The target is the signal recognition particle 19 kDa protein from Methanotrichaceae.

Target sequence: MSSKDGRWVIWPAYIDAGRSRGQGRAVSRRDAVEEPTVDEILVAALEMGLQAEAERDKHYPKEWWEKSGRVRVQKKGPKAALVREIATRIRRRRG

Starting minibinder sequence: GESEEEREEREQEIAEEARRRGQELLRQGLSAKEILERIKEFLREQKDKGLLPSFYGDEPENNFPGRDFNDPEFDKEFKAKLAAQ

Predicted complex (target, then binder):
Amino acid sequence: MSSKDGRWVIWPAYIDAGRSRGQGRAVSRRDAVEEPTVDEILVAALEMGLQAEAERDKHYPKEWWEKSGRVRVQKKGPKAALVREIATRIRRRRG
Amino acid sequence: GESEEEREEREQEIAEEARRRGQELLRQGLSAKEILERIKEFLREQKDKGLLPSFYGDEPENNFPGRDFNDPEFDKEFKAKLAAQ
């Protein structure tokens, strides 16, 4: 049974190349992707073998005027490394 | 201490309240500029209470770089986003 200790919340803003650090980007612009979607994040997490669930009705707190959605992802290692790997997989999938 | 998950849920609740307040101001006929100023004040209050980190709820200028808040196109765009479900 997978751990029930909680999950990381991953917002599209974390890896969006169009946002500044102050707007929520958590990776360098080089590691980021343009306009990432909840679906892309979900697929990337599932490809990593992690339990993941999309919550499409959530508003990123810094962008309360938009409904970006978010993905809850099984914890595996440091959050920052997980976020970078998700961004990498999205870039590779976009091709 | 507070877990990262607990903090994120609290921030989500505050963001949802900000959206509800923004939608109410929209129904009252306020402009996007006025709505943004009112919600900035609300978020600042949450930061003052320690419920949001000090970097949260950046100034509207930081959230909409290069936009003129008196521009009718900005007003229309922002209101459409706020009105959407």
């Amino acid at each position: 049974m997978s751990s029930k200790d909680g999950r990381w919340v991953i917002w599209p803003a974390y890896i969006d190349a169009g946002r500044s650090r102050g707007q929520g980007r958590a990776v360098s612009r080089r590691d980021a992707v343009e306009e990432p979607t909840v679906d892309e994040i979900l697929v990337a997490a599932l490809e990593m073998g992690l339990q993941a669930e999309a919550e499409r009705d959530k508003h990123y707190p810094k962008e309360w005027w938009e409904k970006s959605g978010r993905v809850r992802v099984q914890k595996k290692g440091p959050k920052a490394a997980l976020v970078r790997e998700i961004a990498t997989r999205i870039r590779r999938r976009r091709g | 201490g507070e877990s990262e998950e607990e903090r994120e849920e609290r921030e989500q609740e505050i963001a949802e309240e900000a959206r509800r307040r923004g939608q109410e101001l929209l129904r009252q006929g306020l402009s996007a500029k006025e709505i943004l100023e009112r919600i900035k004040e609300f978020l600042r209050e949450q930061k003052d209470k320690g419920l949001l980190p000090s970097f949260y709820g950046d100034e509207p200028e930081n959230n909409f770089p290069g936009r003129d808040f008196n521009d009718p196109e900005f007003d229309k765009e922002f209101k459409a986003k706020l009105a959407a479900q």

All structures and all gains or losses in binding described here are computed predictions, and none has been checked by measurement.

## Round 1: L82A

Given L82A, the model expects diminished binding, so the start remains the working design. In helix 4 of the binder, L82 rests against the target's W64. With alanine there, no reliable arrangement of the complex emerges. The likely cause is that a lone methyl group cannot cover the tryptophan ring as leucine does.

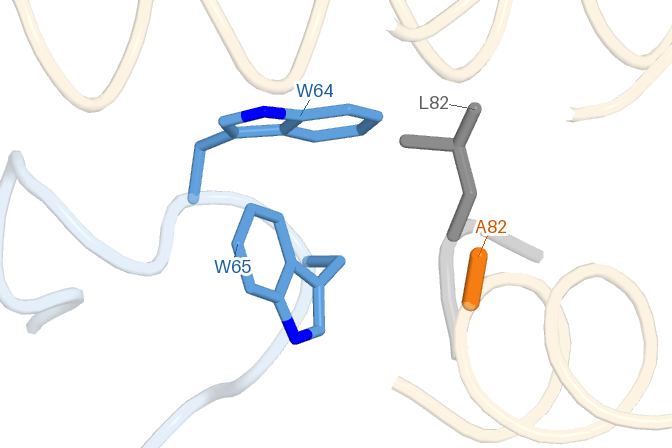
L82A beside target W64 and W65, with the old side chain in gray, the new one in orange and target residues in blue. Here and below, any dashes link polar atoms that lie close in one sampled model; some don't hold up in repeat predictions, and the text doesn't count them.

## Round 2: N63F

N63F appears to boost predicted binding and enters the working design. In binder helix 3, asparagine touches only target W65, whereas phenylalanine also reaches target R19, Q23, K62 and E63. The ring plausibly suits this site because it can lie against both the tryptophan and the carbon stems of those polar side chains. Elsewhere, binder L36 and P60 gain contact with W65 and binder E8 hydrogen-bonds to target W11, while binder Q85 loses its backbone bond to target K67.

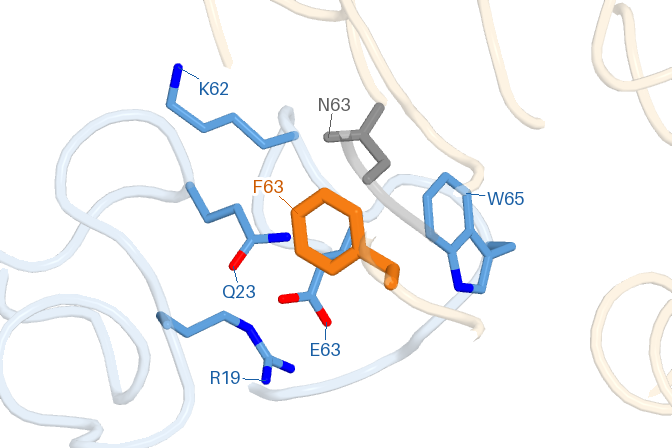
N63F among target R19, Q23, K62, E63 and W65.

## Round 3: Q12T+F63R

According to the structural model, Q12T+F63R decreases binding, and the pair is dropped. In binder helix 1, position 12 trades packing against target K58 for a hydrogen bond to target R70. Binder R63 forms a salt bridge with target E63, but leaves target K62 and brings its positive charge close to target R19. Repulsion may outweigh the new bridge, although either change could be responsible.

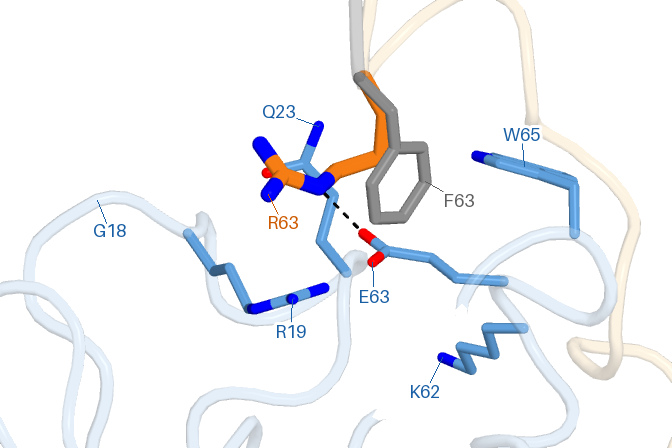
F63R with target R19, Q23, K62, E63 and W65 around it.

## Round 4: D75E

Given D75E, binding is expected to be essentially unaltered, and D75 stays. Neither acid makes lasting contact with the target from this spot in binder helix 4, so a longer side chain with the same charge probably has little to act on.

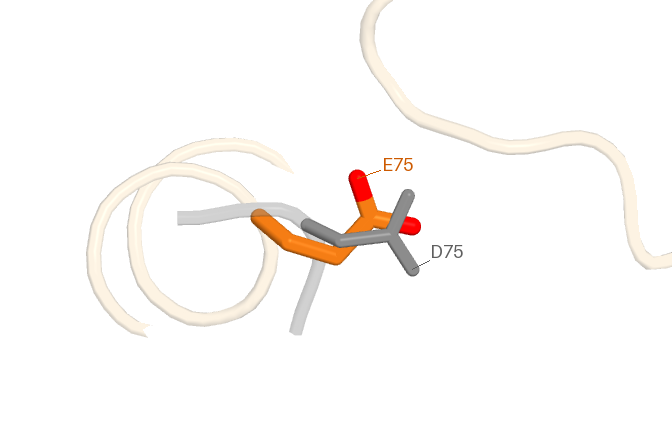
D75E, with no target residue near enough to be drawn.

## Round 5: S3Q

In the prediction, S3Q appears neutral and is not kept. This loop position near the binder's N terminus has no steady target partner as serine or glutamine. Binder E8, Q12 and F63 lose contact with target W11, K58 and R19, respectively, which suggests that those particular contacts contribute little here.

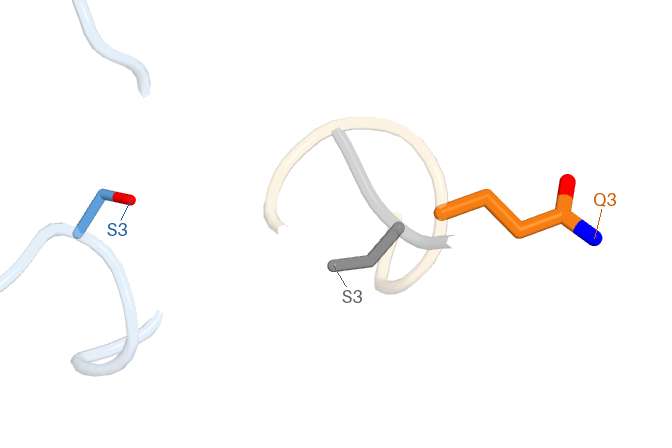
The binder's S3Q near the target's own S3.

## Round 6: F55D

According to the structural model, F55D leaves binding about the same, and the working design keeps F55. The phenylalanine, in a binder loop, lies against target K62. Aspartate could in principle pair with that lysine, but finds no stable contact in this variant. The ring's packing therefore seems dispensable.

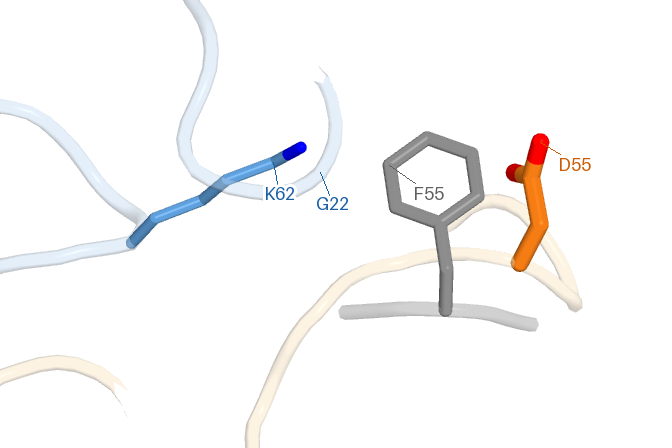
F55D beside target G22 and K62.

## Round 7: E4R+F78Y+K81H

Given E4R+F78Y+K81H, the model expects greatly diminished binding, and the set is discarded. In the working design, E4 of helix 1 touches target W8 and forms a salt bridge with target K79. In binder helix 4, F78 lies against target W64 and W65, and K81 pairs with target E66.

The variant cannot be placed on the target with confidence, so its contacts are unknown. Reversing a charge beside K79, adding a hydroxyl near the tryptophans and removing the positive partner of E66 could each do harm.

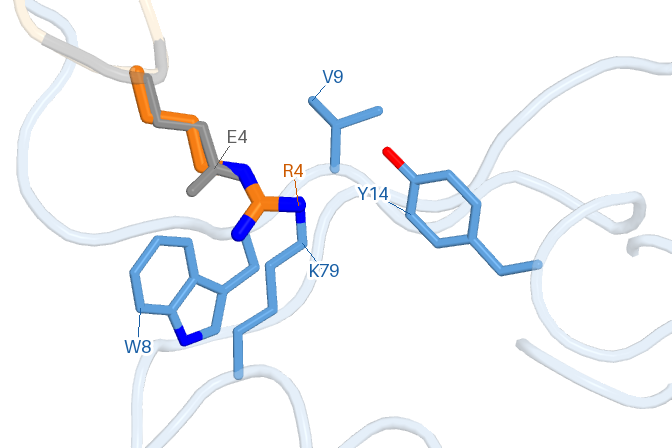
E4R laid onto the earlier design's pose, near target W8, V9, Y14 and K79.

## Round 8: E4L+E6D+F63R

E4L+E6D+F63R appears to compromise predicted binding and is set aside. In binder helix 1, L4 loses the packing on target W8 and the salt bridge to target K79, which it now only grazes. Binder position 6 gives up a faint contact with target S2. Binder R63 again pairs with target E63 while sitting near the like-charged target R19. This repetition casts suspicion on arginine, but the loss of the acid at position 4 is also a reasonable explanation.

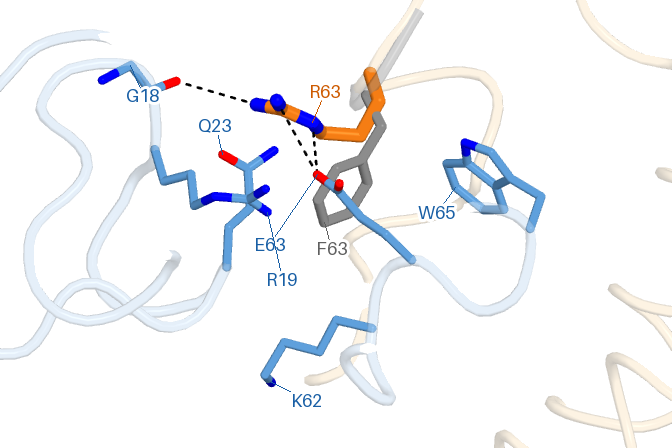
F63R in this variant, beside target R19, Q23, K62, E63 and W65.

## Round 9: N62I+F69L

According to the structural model, N62I+F69L increases binding, and both changes are carried forward. In binder helix 3, position 62 keeps its backbone hydrogen bond to target Q23, and isoleucine adds side-chain packing against the same residue. Binder loop position 69 has no steady target contact before or after, and binder F63 loses touch with target R19. The added packing is the more visible explanation, though an indirect effect of L69 remains possible.

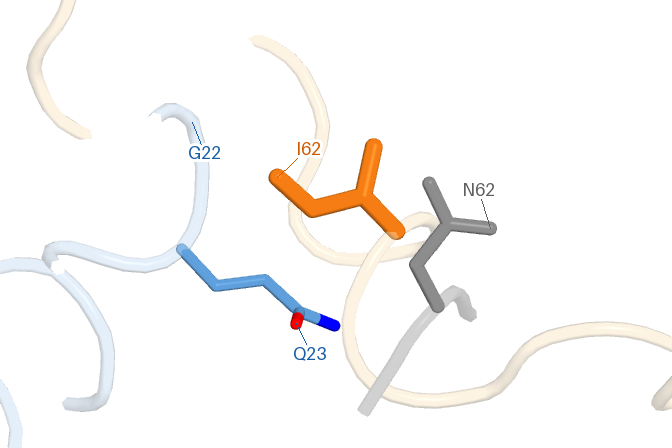
N62I next to target G22 and Q23.

## Round 10: Q85N

Given Q85N, the model expects much the same binding, so Q85 stays. At the binder's C terminus, glutamine only brushes target H59 and K67. Asparagine settles against target E66 and K67 and hydrogen-bonds to the K67 backbone, while binder K81 gains packing with target W65 and E66. These extra contacts bring no clear benefit, perhaps because a chain end is mobile and exposed to water.

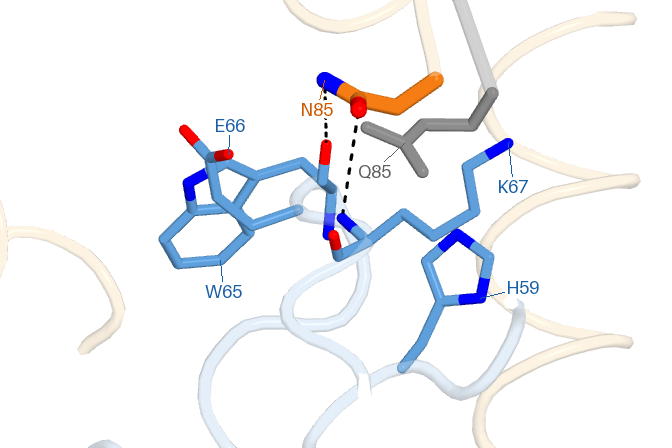
Q85N near target H59, W65, E66 and K67.

## Round 11: F63Q

As computed, F63Q appears to compromise binding, and F63 is retained. Binder Q63 still touches target W65 and makes a backbone hydrogen bond to target Q23, but lacks the ring's packing against target Q23, K62 and E63. Binder P60 also leaves W65, although binder K81 gains contact with it. Together with round 2, this single change suggests that phenylalanine fills the site better than a smaller, polar amide.

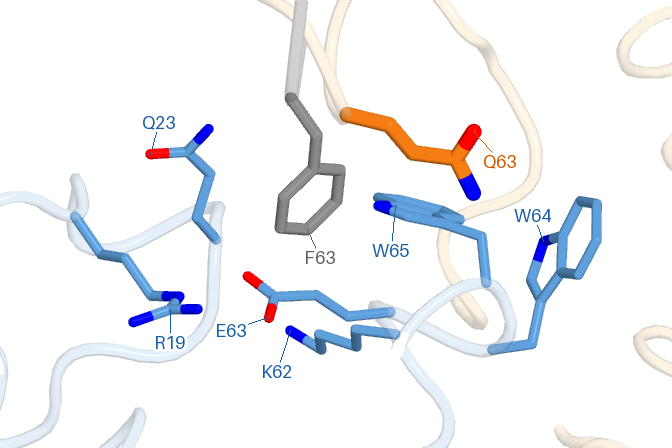
F63Q among target R19, Q23, K62, E63, W64 and W65.

## Round 12: K47R

According to the structural model, K47R increases binding, and R47 joins the working design. Neither side chain holds a target contact from this position in binder helix 2, so direct contacts do not explain the result. Elsewhere, binder E11 meets target P61, binder E59 packs against target K62, and the backbone of binder F55 hydrogen-bonds to that lysine. Binder P60 loses target W65. The effect may be indirect, through a small adjustment of the binder's fold.

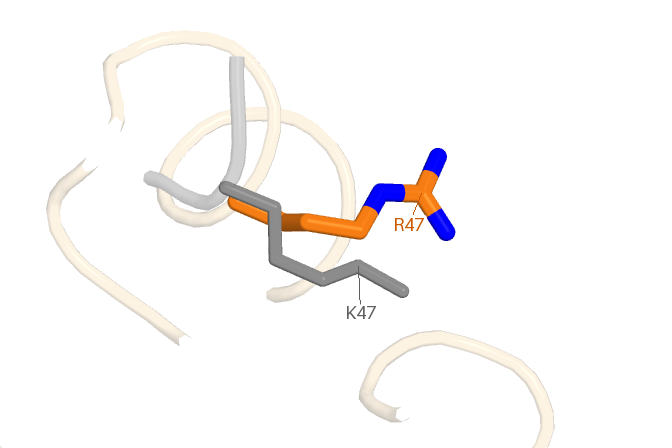
K47R, with no target residue within drawing range.

## Round 13: A15F+F64L

Given A15F+F64L, the model expects sharply diminished binding, and neither change is kept. In binder helix 1, A15 sits against target P61, and phenylalanine extends to target H59 and W64 as well. In the loop after binder helix 3, L64 gives up the packing on target W65 and merely skims target K62.

The binder shifts on the target. Its E8 and Q12 find new partners, but its E4 loses target W8 and K79, and its E5 loses the salt bridge to target K75. Bulk at position 15 may push helix 1 out of place, though the loss of F64 could matter too.

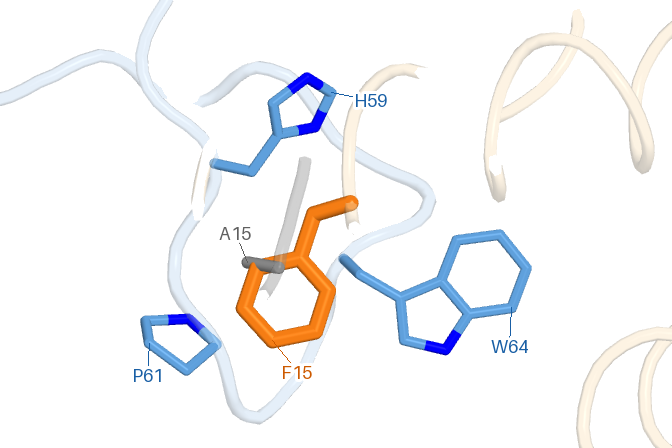
A15F beside target H59, P61 and W64.

## Round 14: E4Q+E8I+F63W

E4Q+E8I+F63W appears to compromise predicted binding severely, and the working design stands. Binder Q4, being uncharged, loses the salt bridge to target K79 and scarcely reaches target W8. Also in helix 1, I8 touches target V9 as E8 did. Binder W63 keeps the same partners as phenylalanine, yet binder F55 and E59 lose interactions with target K62. Removing acids near K79 may be costly, and the larger ring may disturb the surroundings of K62, but this variant cannot separate the two.

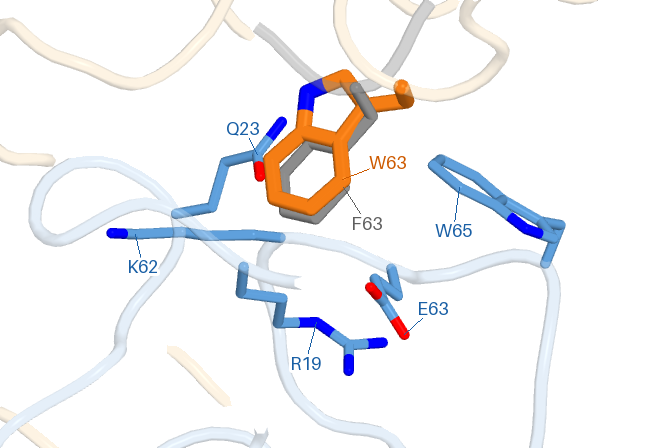
F63W among target R19, Q23, K62, E63 and W65.

## Round 15: A15L+I39M+F63N

According to the structural model, A15L+I39M+F63N greatly decreases binding, and the set is dropped. Binder L15 contacts target H59 and W64 in place of P61. In binder helix 2, M39 touches W64 as isoleucine did, while binder N63 keeps only target W65.

The binder shifts again, and its E4 and E5 lose the same contacts as in round 13. Both variants enlarge position 15, which supports the idea that space there is tight. The return to N63, disfavored in round 2, probably adds to the loss.

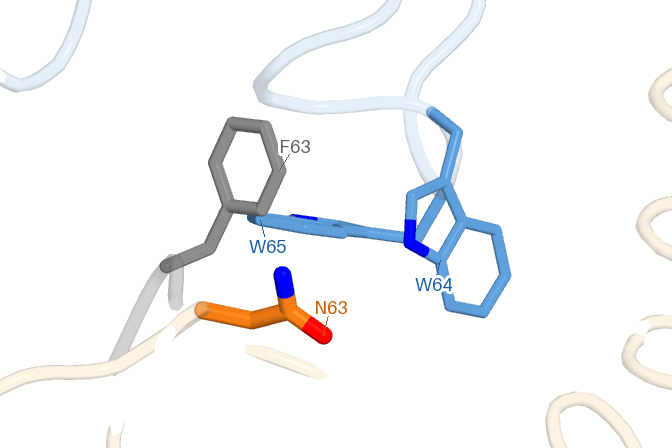
F63N near target W64 and W65, with the old binder laid onto the new pose.

## Round 16: G66D

Given G66D, the model expects no real difference in binding, and G66 remains. This binder loop position forms no persistent target contact with either residue. The loop seems to accommodate both the added charge and the loss of glycine's flexibility.

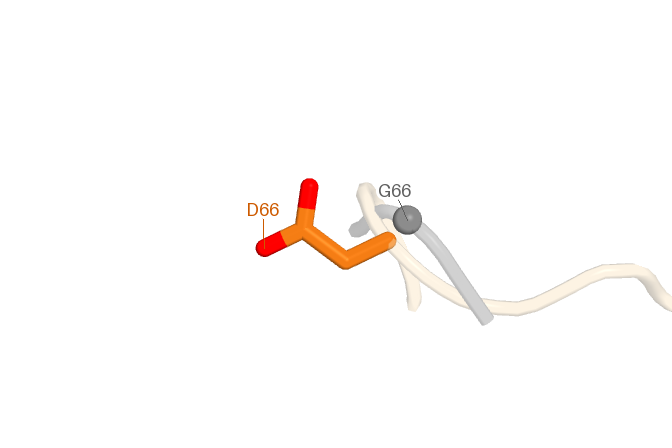
G66D, with no target residue close enough to show.

## Round 17: E5D+Q12W+F55D

In the prediction, E5D+Q12W+F55D appears to boost binding, and all three changes enter the working design. In binder helix 1, D5 preserves the salt bridge to target K75. Where binder Q12 touched only target K58, W12 spreads across target W11, K58 and P61, whose rings and carbon chain suit a broad indole. Binder D55 replaces packing and a backbone hydrogen bond with a salt bridge to the same target K62.

Binder Q85 gains packing with target H59, while binder E8, E11 and A18 lose some packing. Since F55D alone is neutral in round 6 and D5 keeps an existing bridge, W12 is the likeliest contributor, but it is not tested alone.

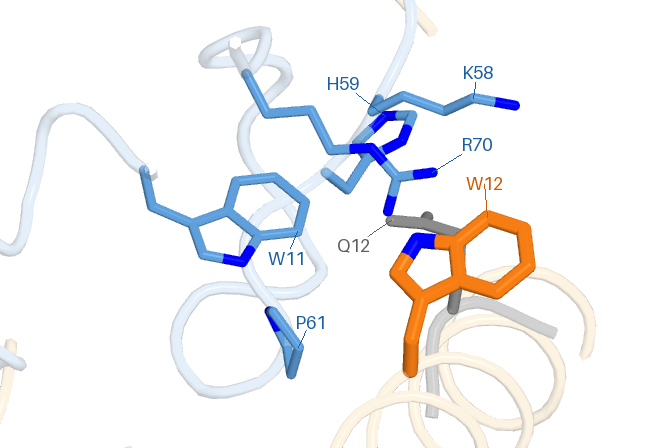
Q12W beside target W11, K58, H59, P61 and R70.

## Round 18: W12Q+I62K

According to the structural model, W12Q+I62K decreases binding, so W12 and I62 stay. Binder Q12 retains target K58 but loses target W11 and P61. The binder's new K62 keeps the backbone hydrogen bond to target Q23 without isoleucine's packing, and binder L82 parts from target W64. The outcome fits a benefit from nonpolar surface at positions 12 and 62, without showing how much each supplies.

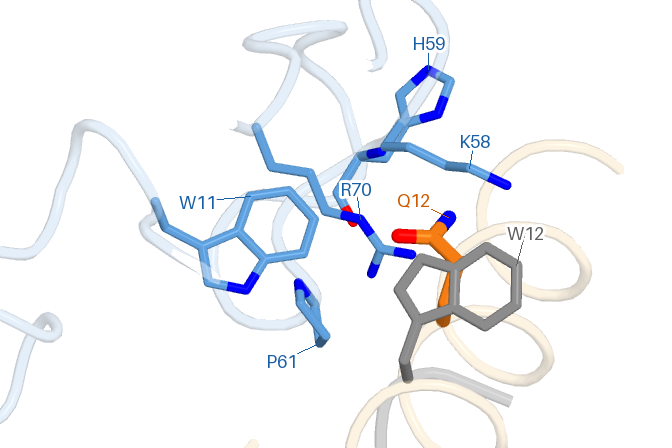
W12Q beside target W11, K58, H59, P61 and R70.

## Round 19: L43F+A84L

Given L43F+A84L, the model expects roughly unaltered binding, and the pair is not adopted. In binder helix 2, F43 turns a glancing contact with target W64 into fuller packing. In binder helix 4, position 84 only grazes target K67 either way. Meanwhile, binder D55 loses its bridge to target K62, and binder Y56 loses packing with target P61 and K62, so gains and losses may cancel.

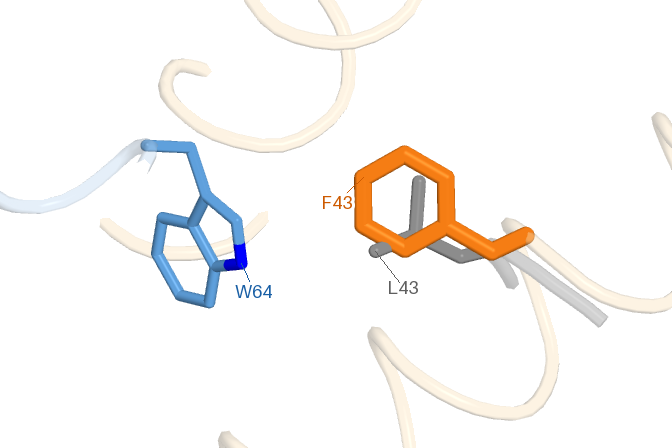
L43F next to target W64.

## The final design and what the target wants

The best design of the series is the one from round 17, carrying E5D+Q12W+K47R+F55D+N62I+N63F+F69L. It is predicted to bind far better than the start, and its interface is modelled with confidence.

Final sequence: GESEDEREEREWEIAEEARRRGQELLRQGLSAKEILERIKEFLREQRDKGLLPSDYGDEPEIFFPGRDLNDPEFDKEFKAKLAAQ

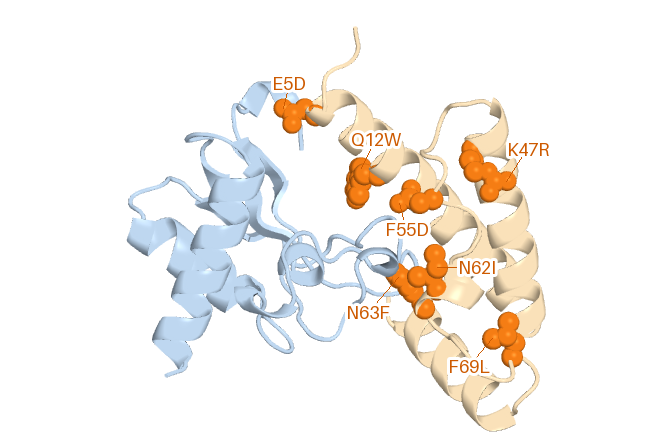
The whole final complex, with the target in pale blue, the binder in pale orange and side chains that differ from the start as orange spheres.

The predictions favor a nonpolar surface around the target loop that holds P61, W64 and W65. Binder I39, F78 and L82 cover W64, binder F63, F64 and F78 cover W65, and binder W12, A15 and Y56 meet P61. Single changes give the firmest support to phenylalanine over an amide at position 63 and to leucine over alanine at 82. Combined changes point to tryptophan at 12, a small residue at 15, and isoleucine at 62 against target Q23.

Around this patch, the favored design pairs opposite charges: binder D5, E8 and D55 with target K75, K79 and K62, respectively, and binder K81 with target E66. It also keeps binder E4 against target W8. Arginine is favored over lysine at binder position 47, although it has no steady target contact.

The predictions argue against trimming binder L82 or putting an amide at 63. With less certainty, because other changes came along, they also disfavor enlarging A15, replacing E4, and placing arginine or tryptophan at 63. The changes tried at binder positions 3, 43, 66, 75, 84 and 85 offer no clear predicted gain, even where they add contacts.